Q: A lone arginine stands among the mostly nonpolar helix residues of this site, which also takes in a strand and some glycine-containing loops. The target is the molybdopterin biosynthesis protein from Mycobacteriaceae, possibly just one domain of it.

Target sequence: MVADGNPVGEALHDAVNAGVDVIITSGGTGISPTDTTPEHTVAVLDYVIPGLADAIRRSGLPKVPTSVLSRGVCGVAGRTLIINLPGSPGGVRDGLGVLADVLDHALEQIAGGDHPR

Starting minibinder, 83 residues: SSSSSIPTASVVIDVNGKSFKLIIIISDPDFVEEMQEIMDKRKEEVEESADESESLKEVVNKYLINLLDEILKKFFGSSSSSQ

Backbone model:
Amino acid sequence: MVADGNPVGEALHDAVNAGVDVIITSGGTGISPTDTTPEHTVAVLDYVIPGLADAIRRSGLPKVPTSVLSRGVCGVAGRTLIINLPGSPGGVRDGLGVLADVLDHALEQIAGGDHPR
Amino acid sequence: SSSSSIPTASVVIDVNGKSFKLIIIISDPDFVEEMQEIMDKRKEEVEESADESESLKEVVNKYLINLLDEILKKFFGSSSSSQ
């Protein structure tokens, strides 16, 4: 299933264990055989936020129709919000714009400590 | 156990005894050093300008907006000729 010792996977695991609030990745989200960031991300997630990932890939439309080929994911691992962004500069810009619109609310839900209520 | 083999940039923003920790994982090692510098500079600016009435959430949101502006300048505006 998963390649052991992958640097992205190790960095994700270490950061989640350190209890950081947000991890943003850039790159490795396309359909190339070497694009494995989404799989390493899913491996550490407790659950995914499909709508956020969809908003990020759709933020390139219509200017960048190939943005729908992004396999990036978003989700929560422990107390950490994890966001995959594309490797292109435009994709990073657009994805950060999407994140900025929702981050306050997402952090409130994750860091409230009362989520299960 | 101790260190990641891929370059990362990180920042901790402290407001009223609460902190926000952000890590960015970047495939391009040349980009990571510049990102770290930008993140540190923006942290200082946001923490210096923060009103005592601002919550951690407000400061973090301002930080992310400022970070986005700097990334746009560094990697899309000033480094490329649009001709």

How does the binder sit?

A: Its second strand pairs with the target strand from V22 to S26, and its second helix lies along target R93 to E108. Every structure and outcome here is a computer prediction, not a measurement. Each design edits the binder and is compared with the parent, the best design so far.

Q: Binder K21 rests on target V20 and hydrogen-bonds through the backbone with target D21 and V22. Does K21D improve, impair or maintain binding?

A: It likely impairs it. Those contacts survive, but the new aspartate sits near target D21, and like charges probably repel. The pose shifts: binder S27 gains hydrogen bonds, while binder F20, I24 and L64 lose packing.

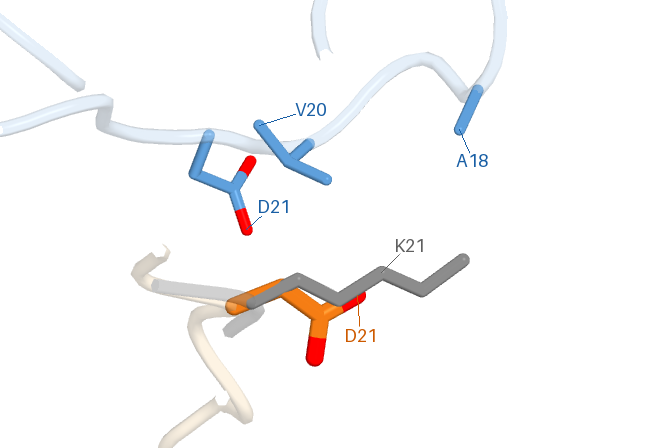
K21D near target A18, V20 and D21, with the old side chain gray, the new one orange and target residues blue. Dashes in these pictures mark polar contacts in a single prediction; the text counts only contacts that most of the models share.

Q: Binder N61 lies against target D104. Does N61S reduce affinity?

A: No, predicted affinity stays about the same. Serine only grazes D104, suggesting that this contact contributes little.

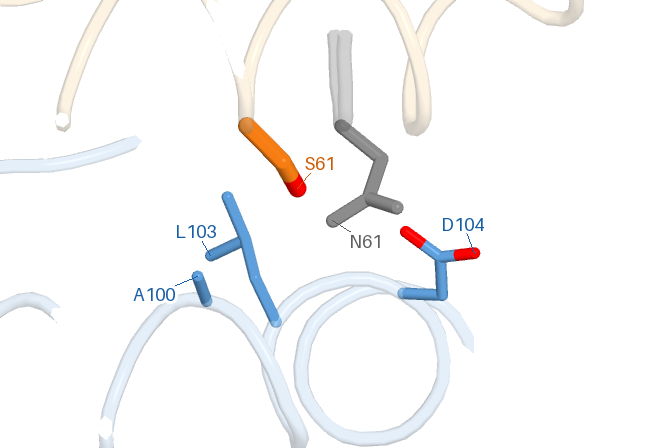
N61S beside target A100, L103 and D104.

Q: Binder I23 touches target A15 and V20 and pairs its backbone with target V22 and I24. Tighter or looser after I23M?

A: Neither, by the prediction. Methionine keeps those contacts, with small packing changes elsewhere. A flexible hydrophobic chain apparently serves as well as a branched one.

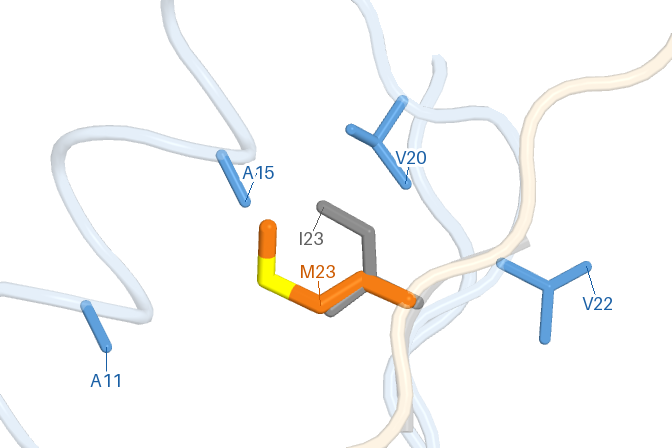
I23M with target A11, A15, V20 and V22.

Q: Binder L64 leans on target L103. Is L64N worth it?

A: Probably not; binding is predicted to fall. The variant has no reliable pose, so its contacts are unknown. A polar amide plausibly suits this nonpolar patch poorly.

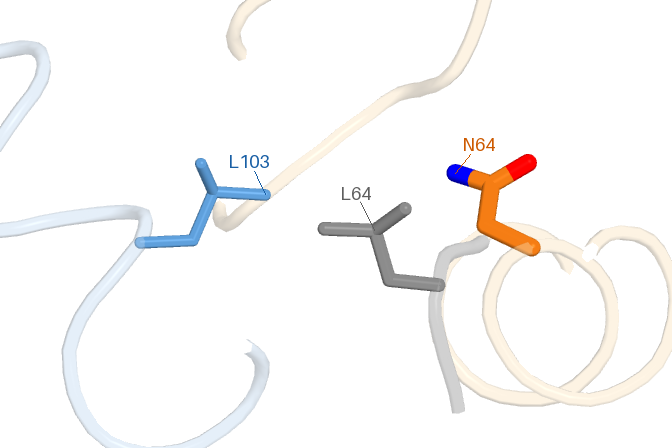
L64N and target L103.

Q: Binder S3, in the opening loop, makes no lasting contact with the target. How should S3N rank against the parent?

A: About level in predicted binding. Asparagine finds no steady partner either, so the position seems to lie outside the interface.

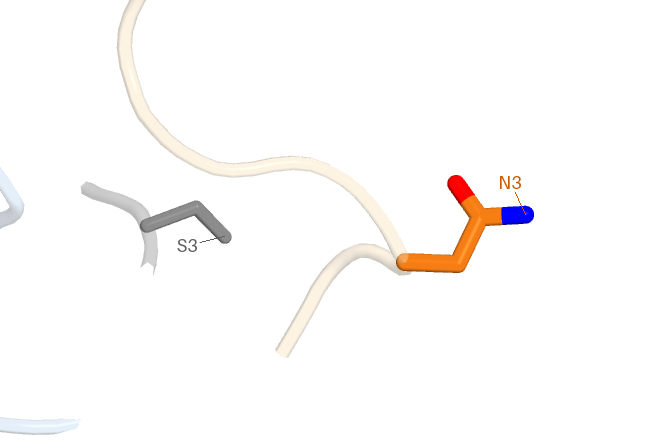
S3N, with the old binder laid onto the new pose and no target residue close enough to draw.

Q: Binder F76 covers target P89 and G90. What is the estimate for F76V?

A: It likely maintains binding. Valine no longer holds contact with the target, so the ring's packing appears dispensable here.

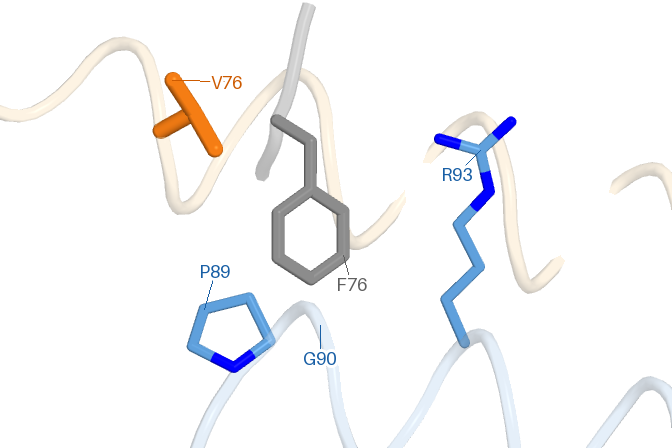
F76V near target P89, G90 and R93.

Q: Binder F20 packs against target D21, V22 and L107. Does F20L reduce affinity?

A: Yes, a reduction is predicted. Leucine reaches only D21, and binder I24 and L64 lose contacts, though binder N61 picks up target A100. The larger ring is probably needed to span target V22 and L107.

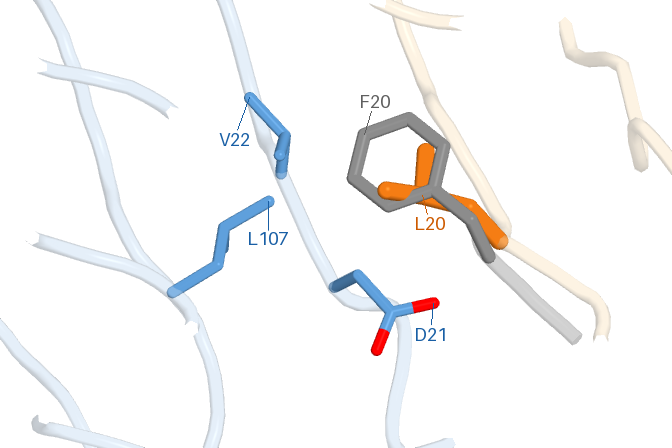
F20L with target D21, V22 and L107.

Q: Binder I25 sits among target A11, L12, I23 and T25, pairing its backbone with target I24 and S26. Binder L68 touches target R93 and L96, and F76 covers P89 and G90. Tighter or looser after I25K/L68G/F76Y?

A: Neither, in the model. Lysine keeps the pairing and contacts with A11 and T25, glycine hardly reaches its neighbors, and tyrosine retains P89. Binder L64 trades target L103 for L99 and A100, and binder I65 also meets A100. This repacking may offset the losses, but the edits' effects cannot be separated.

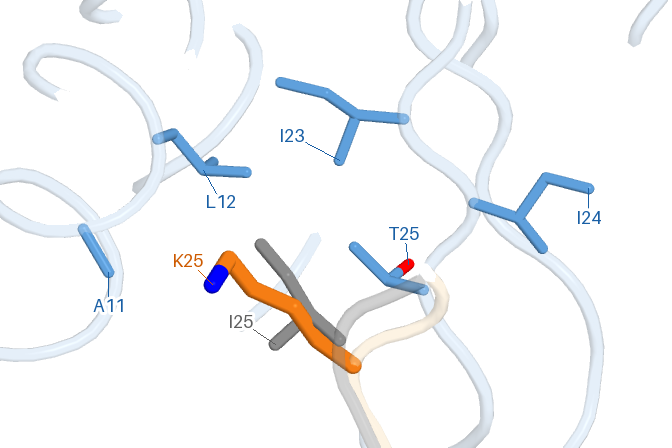
I25K among target A11, L12, I23, I24 and T25.

Q: Binder S27 hydrogen-bonds to the backbone of target S26. Is S27E worth it?

A: Probably, yes. A gain in binding is predicted, and this becomes the parent. Glutamate only brushes target V8, S26, G27, G28 and T37, while binder L68 loses target L96, so the contacts leave the gain unexplained.

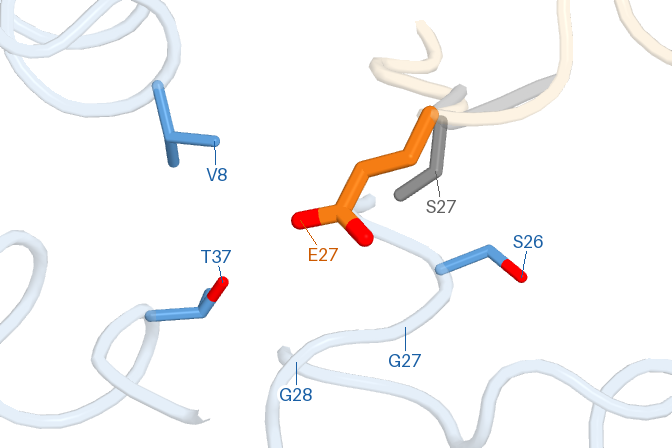
S27E near target V8, S26, G27, G28 and T37.

Q: Binder F20 meets target D21, V22 and L107, binder I24 meets target I24, and binder K57 touches target D104 and forms a salt bridge with E108. Where should F20S/I24K/K57R rank?

A: Far below the parent in predicted binding, with no dependable pose to inspect. Serine and lysine replace hydrophobic side chains on the pairing strand, a plausible cause, though no single edit can be blamed.

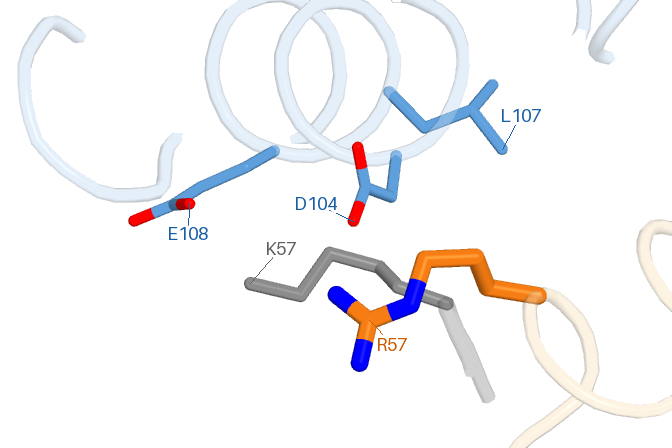
K57R by target D104, L107 and E108, with the variant laid onto the earlier design's pose.

Q: Binder S5 just skims target P7. Does S5G improve, impair or maintain binding?

A: It likely maintains it. Glycine has no steady contact, and there was presumably little to lose.

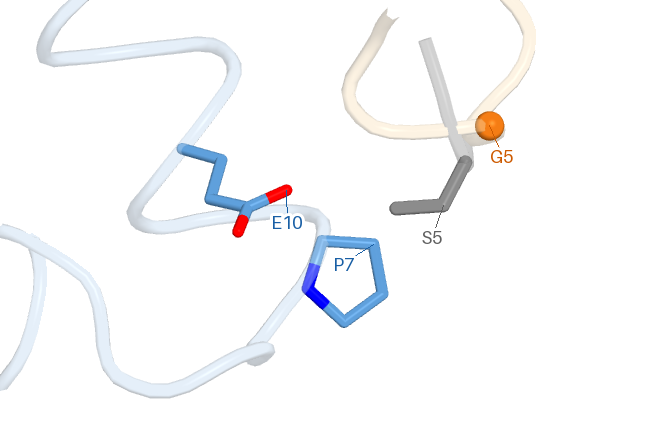
S5G near target P7 and E10.

Q: Binder F20 and K21 still contact target V20 to V22, with F20 also reaching L107, and binder F75 rests on target P89. Does F20L/K21N/F75L reduce affinity?

A: Yes, predicted affinity drops sharply. L20 again keeps only target D21, N21 preserves the lysine's contacts, and L75 comes away from P89. Binder K57 also loses its salt bridge to target E108. F20L was unfavorable alone and probably contributes; the other edits' shares are unknown.

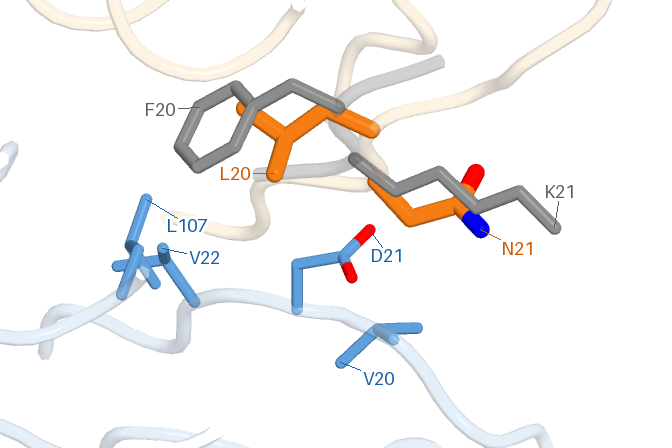
K21N and F20L with target V20, D21, V22 and L107.

Q: Binder L68 now touches just target R93. Tighter or looser after L68R?

A: Tighter, by the prediction, and the edit is carried forward. Arginine lies along target R93 and L96. Binder N61 gains a hydrogen bond to the backbone of target A100, binder I65 packs on A100, and binder I71 reaches target P89, though binder F76 loses R93. Charge cannot readily explain a gain beside another arginine; better seating of the helix might.

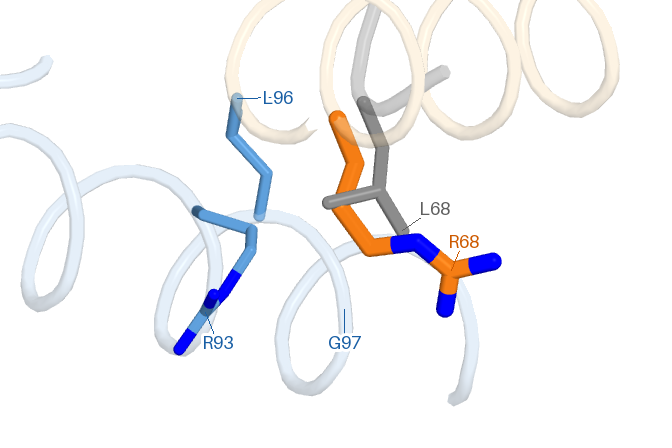
L68R beside target R93, L96 and G97.

Q: Binder L22 packs with target V22 and I24, binder I23 with target A15 and V20, and binder I25 with target A11, L12, I23 and T25. Is L22W/I23W/I25W worth it?

A: Probably not; binding is predicted to fall steeply. W22 keeps its partners and the backbone pairing holds, but W23 moves to target A11 and I23, and W25 to target V8. Binder N61 and I65 lose target A100. Together, the tryptophans seem too bulky to let the binder settle.

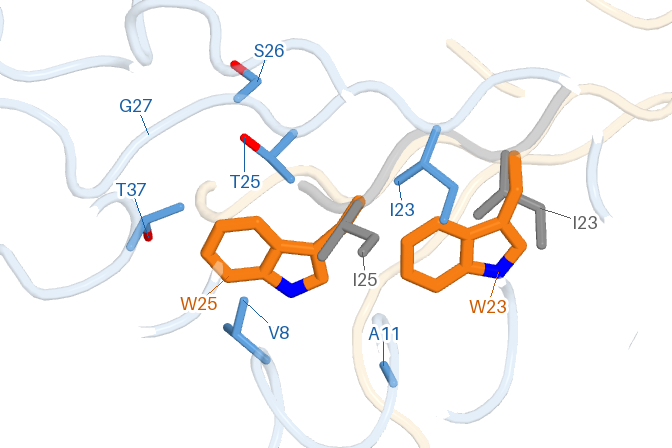
I25W and I23W with target V8, A11, I23, T25, S26, G27 and T37.

Q: Binder S5 skims target P7, I26 grazes target S26, and F31 contacts target P89 and V92. How should S5G/I26F/F31M rank?

A: Level with the parent in predicted binding. Glycine makes no lasting contact, F26 settles on target S26, and methionine keeps P89 but loses V92. Binder E27 gains a hydrogen bond to the backbone of target G28. Small gains and losses may cancel.

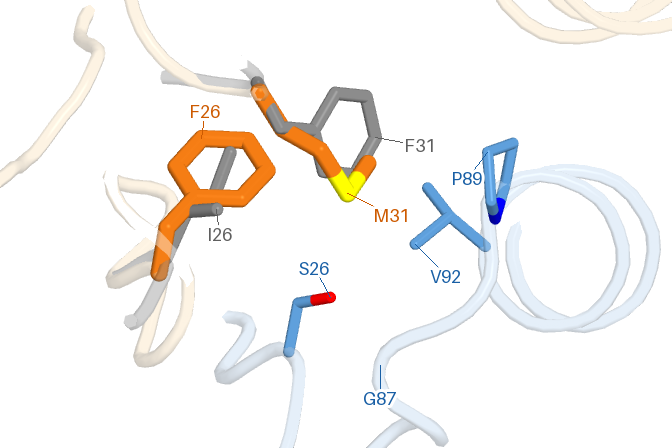
F31M and I26F near target S26, G87, P89 and V92.

Q: Binder I26 grazes target S26, L72 lies against target R93, and F76 covers target P89 and G90. What is the estimate for I26F/L72Q/F76L?

A: It likely improves binding, and all three edits enter the parent. F26 packs on S26, Q72 hydrogen-bonds to R93 while still packing against it, and L76 touches P89, G90 and R93. Binder E27 also packs on target G28. An amide is a natural partner for arginine, but no edit here is tested alone.

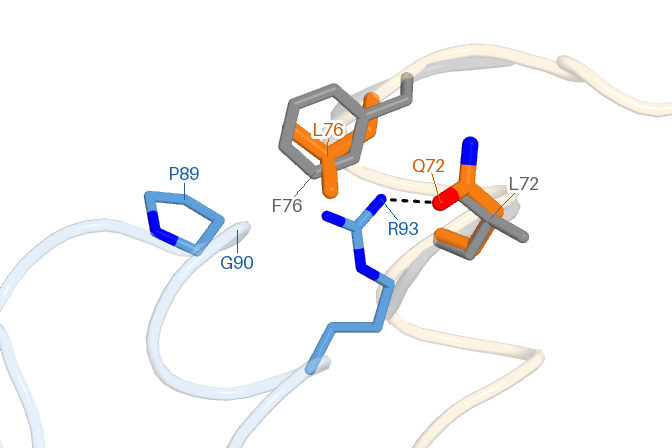
F76L and L72Q with target P89, G90 and R93.

Q: Binder I25 retains its original contacts, E27 lies along target S26 to G28 with hydrogen bonds to S26 and T37, and R68 packs on target R93. Does I25L/E27Q/R68K reduce affinity?

A: No, it is predicted to stay much as it is. Leucine matches isoleucine's contacts, glutamine keeps the hydrogen bonds but packs only on G27, and lysine touches target R93 and G97. Binder I6 loses target P7. These conservative swaps seem to preserve what matters, and the parent stands.

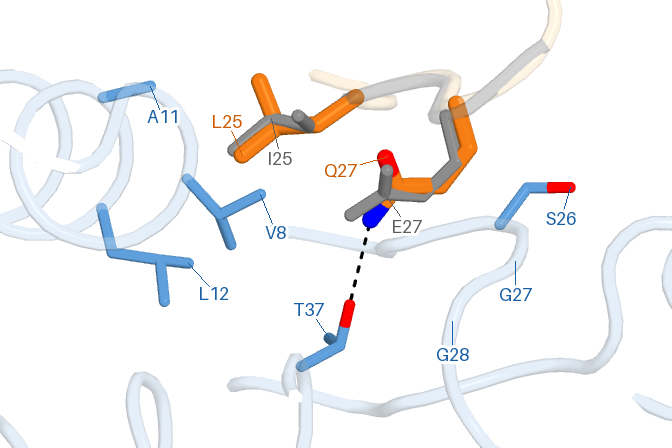
I25L and E27Q with target V8, A11, L12, S26, G27, G28 and T37.

Q: Which design is best overall?

A: The one carrying I26F/S27E/L68R/L72Q/F76L. Its predicted binding is far better than the starting design's, and its modelled interface is confident.

Final sequence: SSSSSIPTASVVIDVNGKSFKLIIIFEDPDFVEEMQEIMDKRKEEVEESADESESLKEVVNKYLINLRDEIQKKFLGSSSSSQ

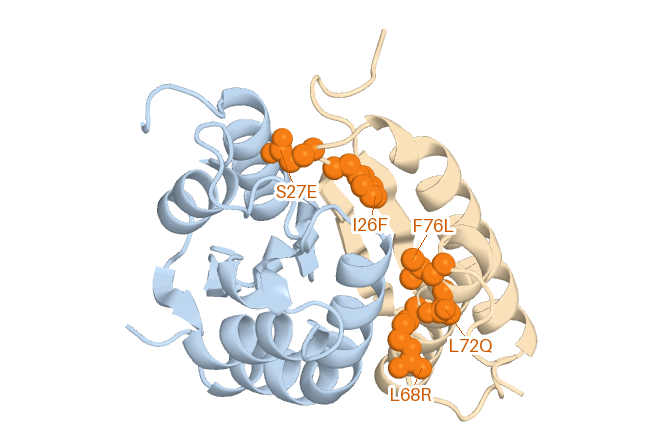
The final complex, with the target pale blue, the binder pale orange and side chains that differ from the start as orange spheres.

Q: What does this target want from a binder?

A: The predictions favor a strand paired with target D21 to S26 and a helix seated from target P89 to E108. On the binder strand, they favor phenylalanine at 20, reaching target V22 and L107, lysine over aspartate at 21, and moderately sized hydrophobic residues from 22 to 25. Methionine is tolerated at 23, as is leucine or even lysine at 25 alongside other edits. At binder 27, glutamate is preferred to serine, and glutamine may serve too.

On the binder helix, they favor leucine at 64 and arginine over leucine at 68. Binder K57 supplies a salt bridge to target E108. Binder Q72 and L76, around target R93, are favored as a set with F26, while binder positions 3 and 5 seem to matter little.

They disfavor an acid beside target D21, a smaller side chain at binder 20, a polar amide at binder 64, and crowding the pairing strand with tryptophans.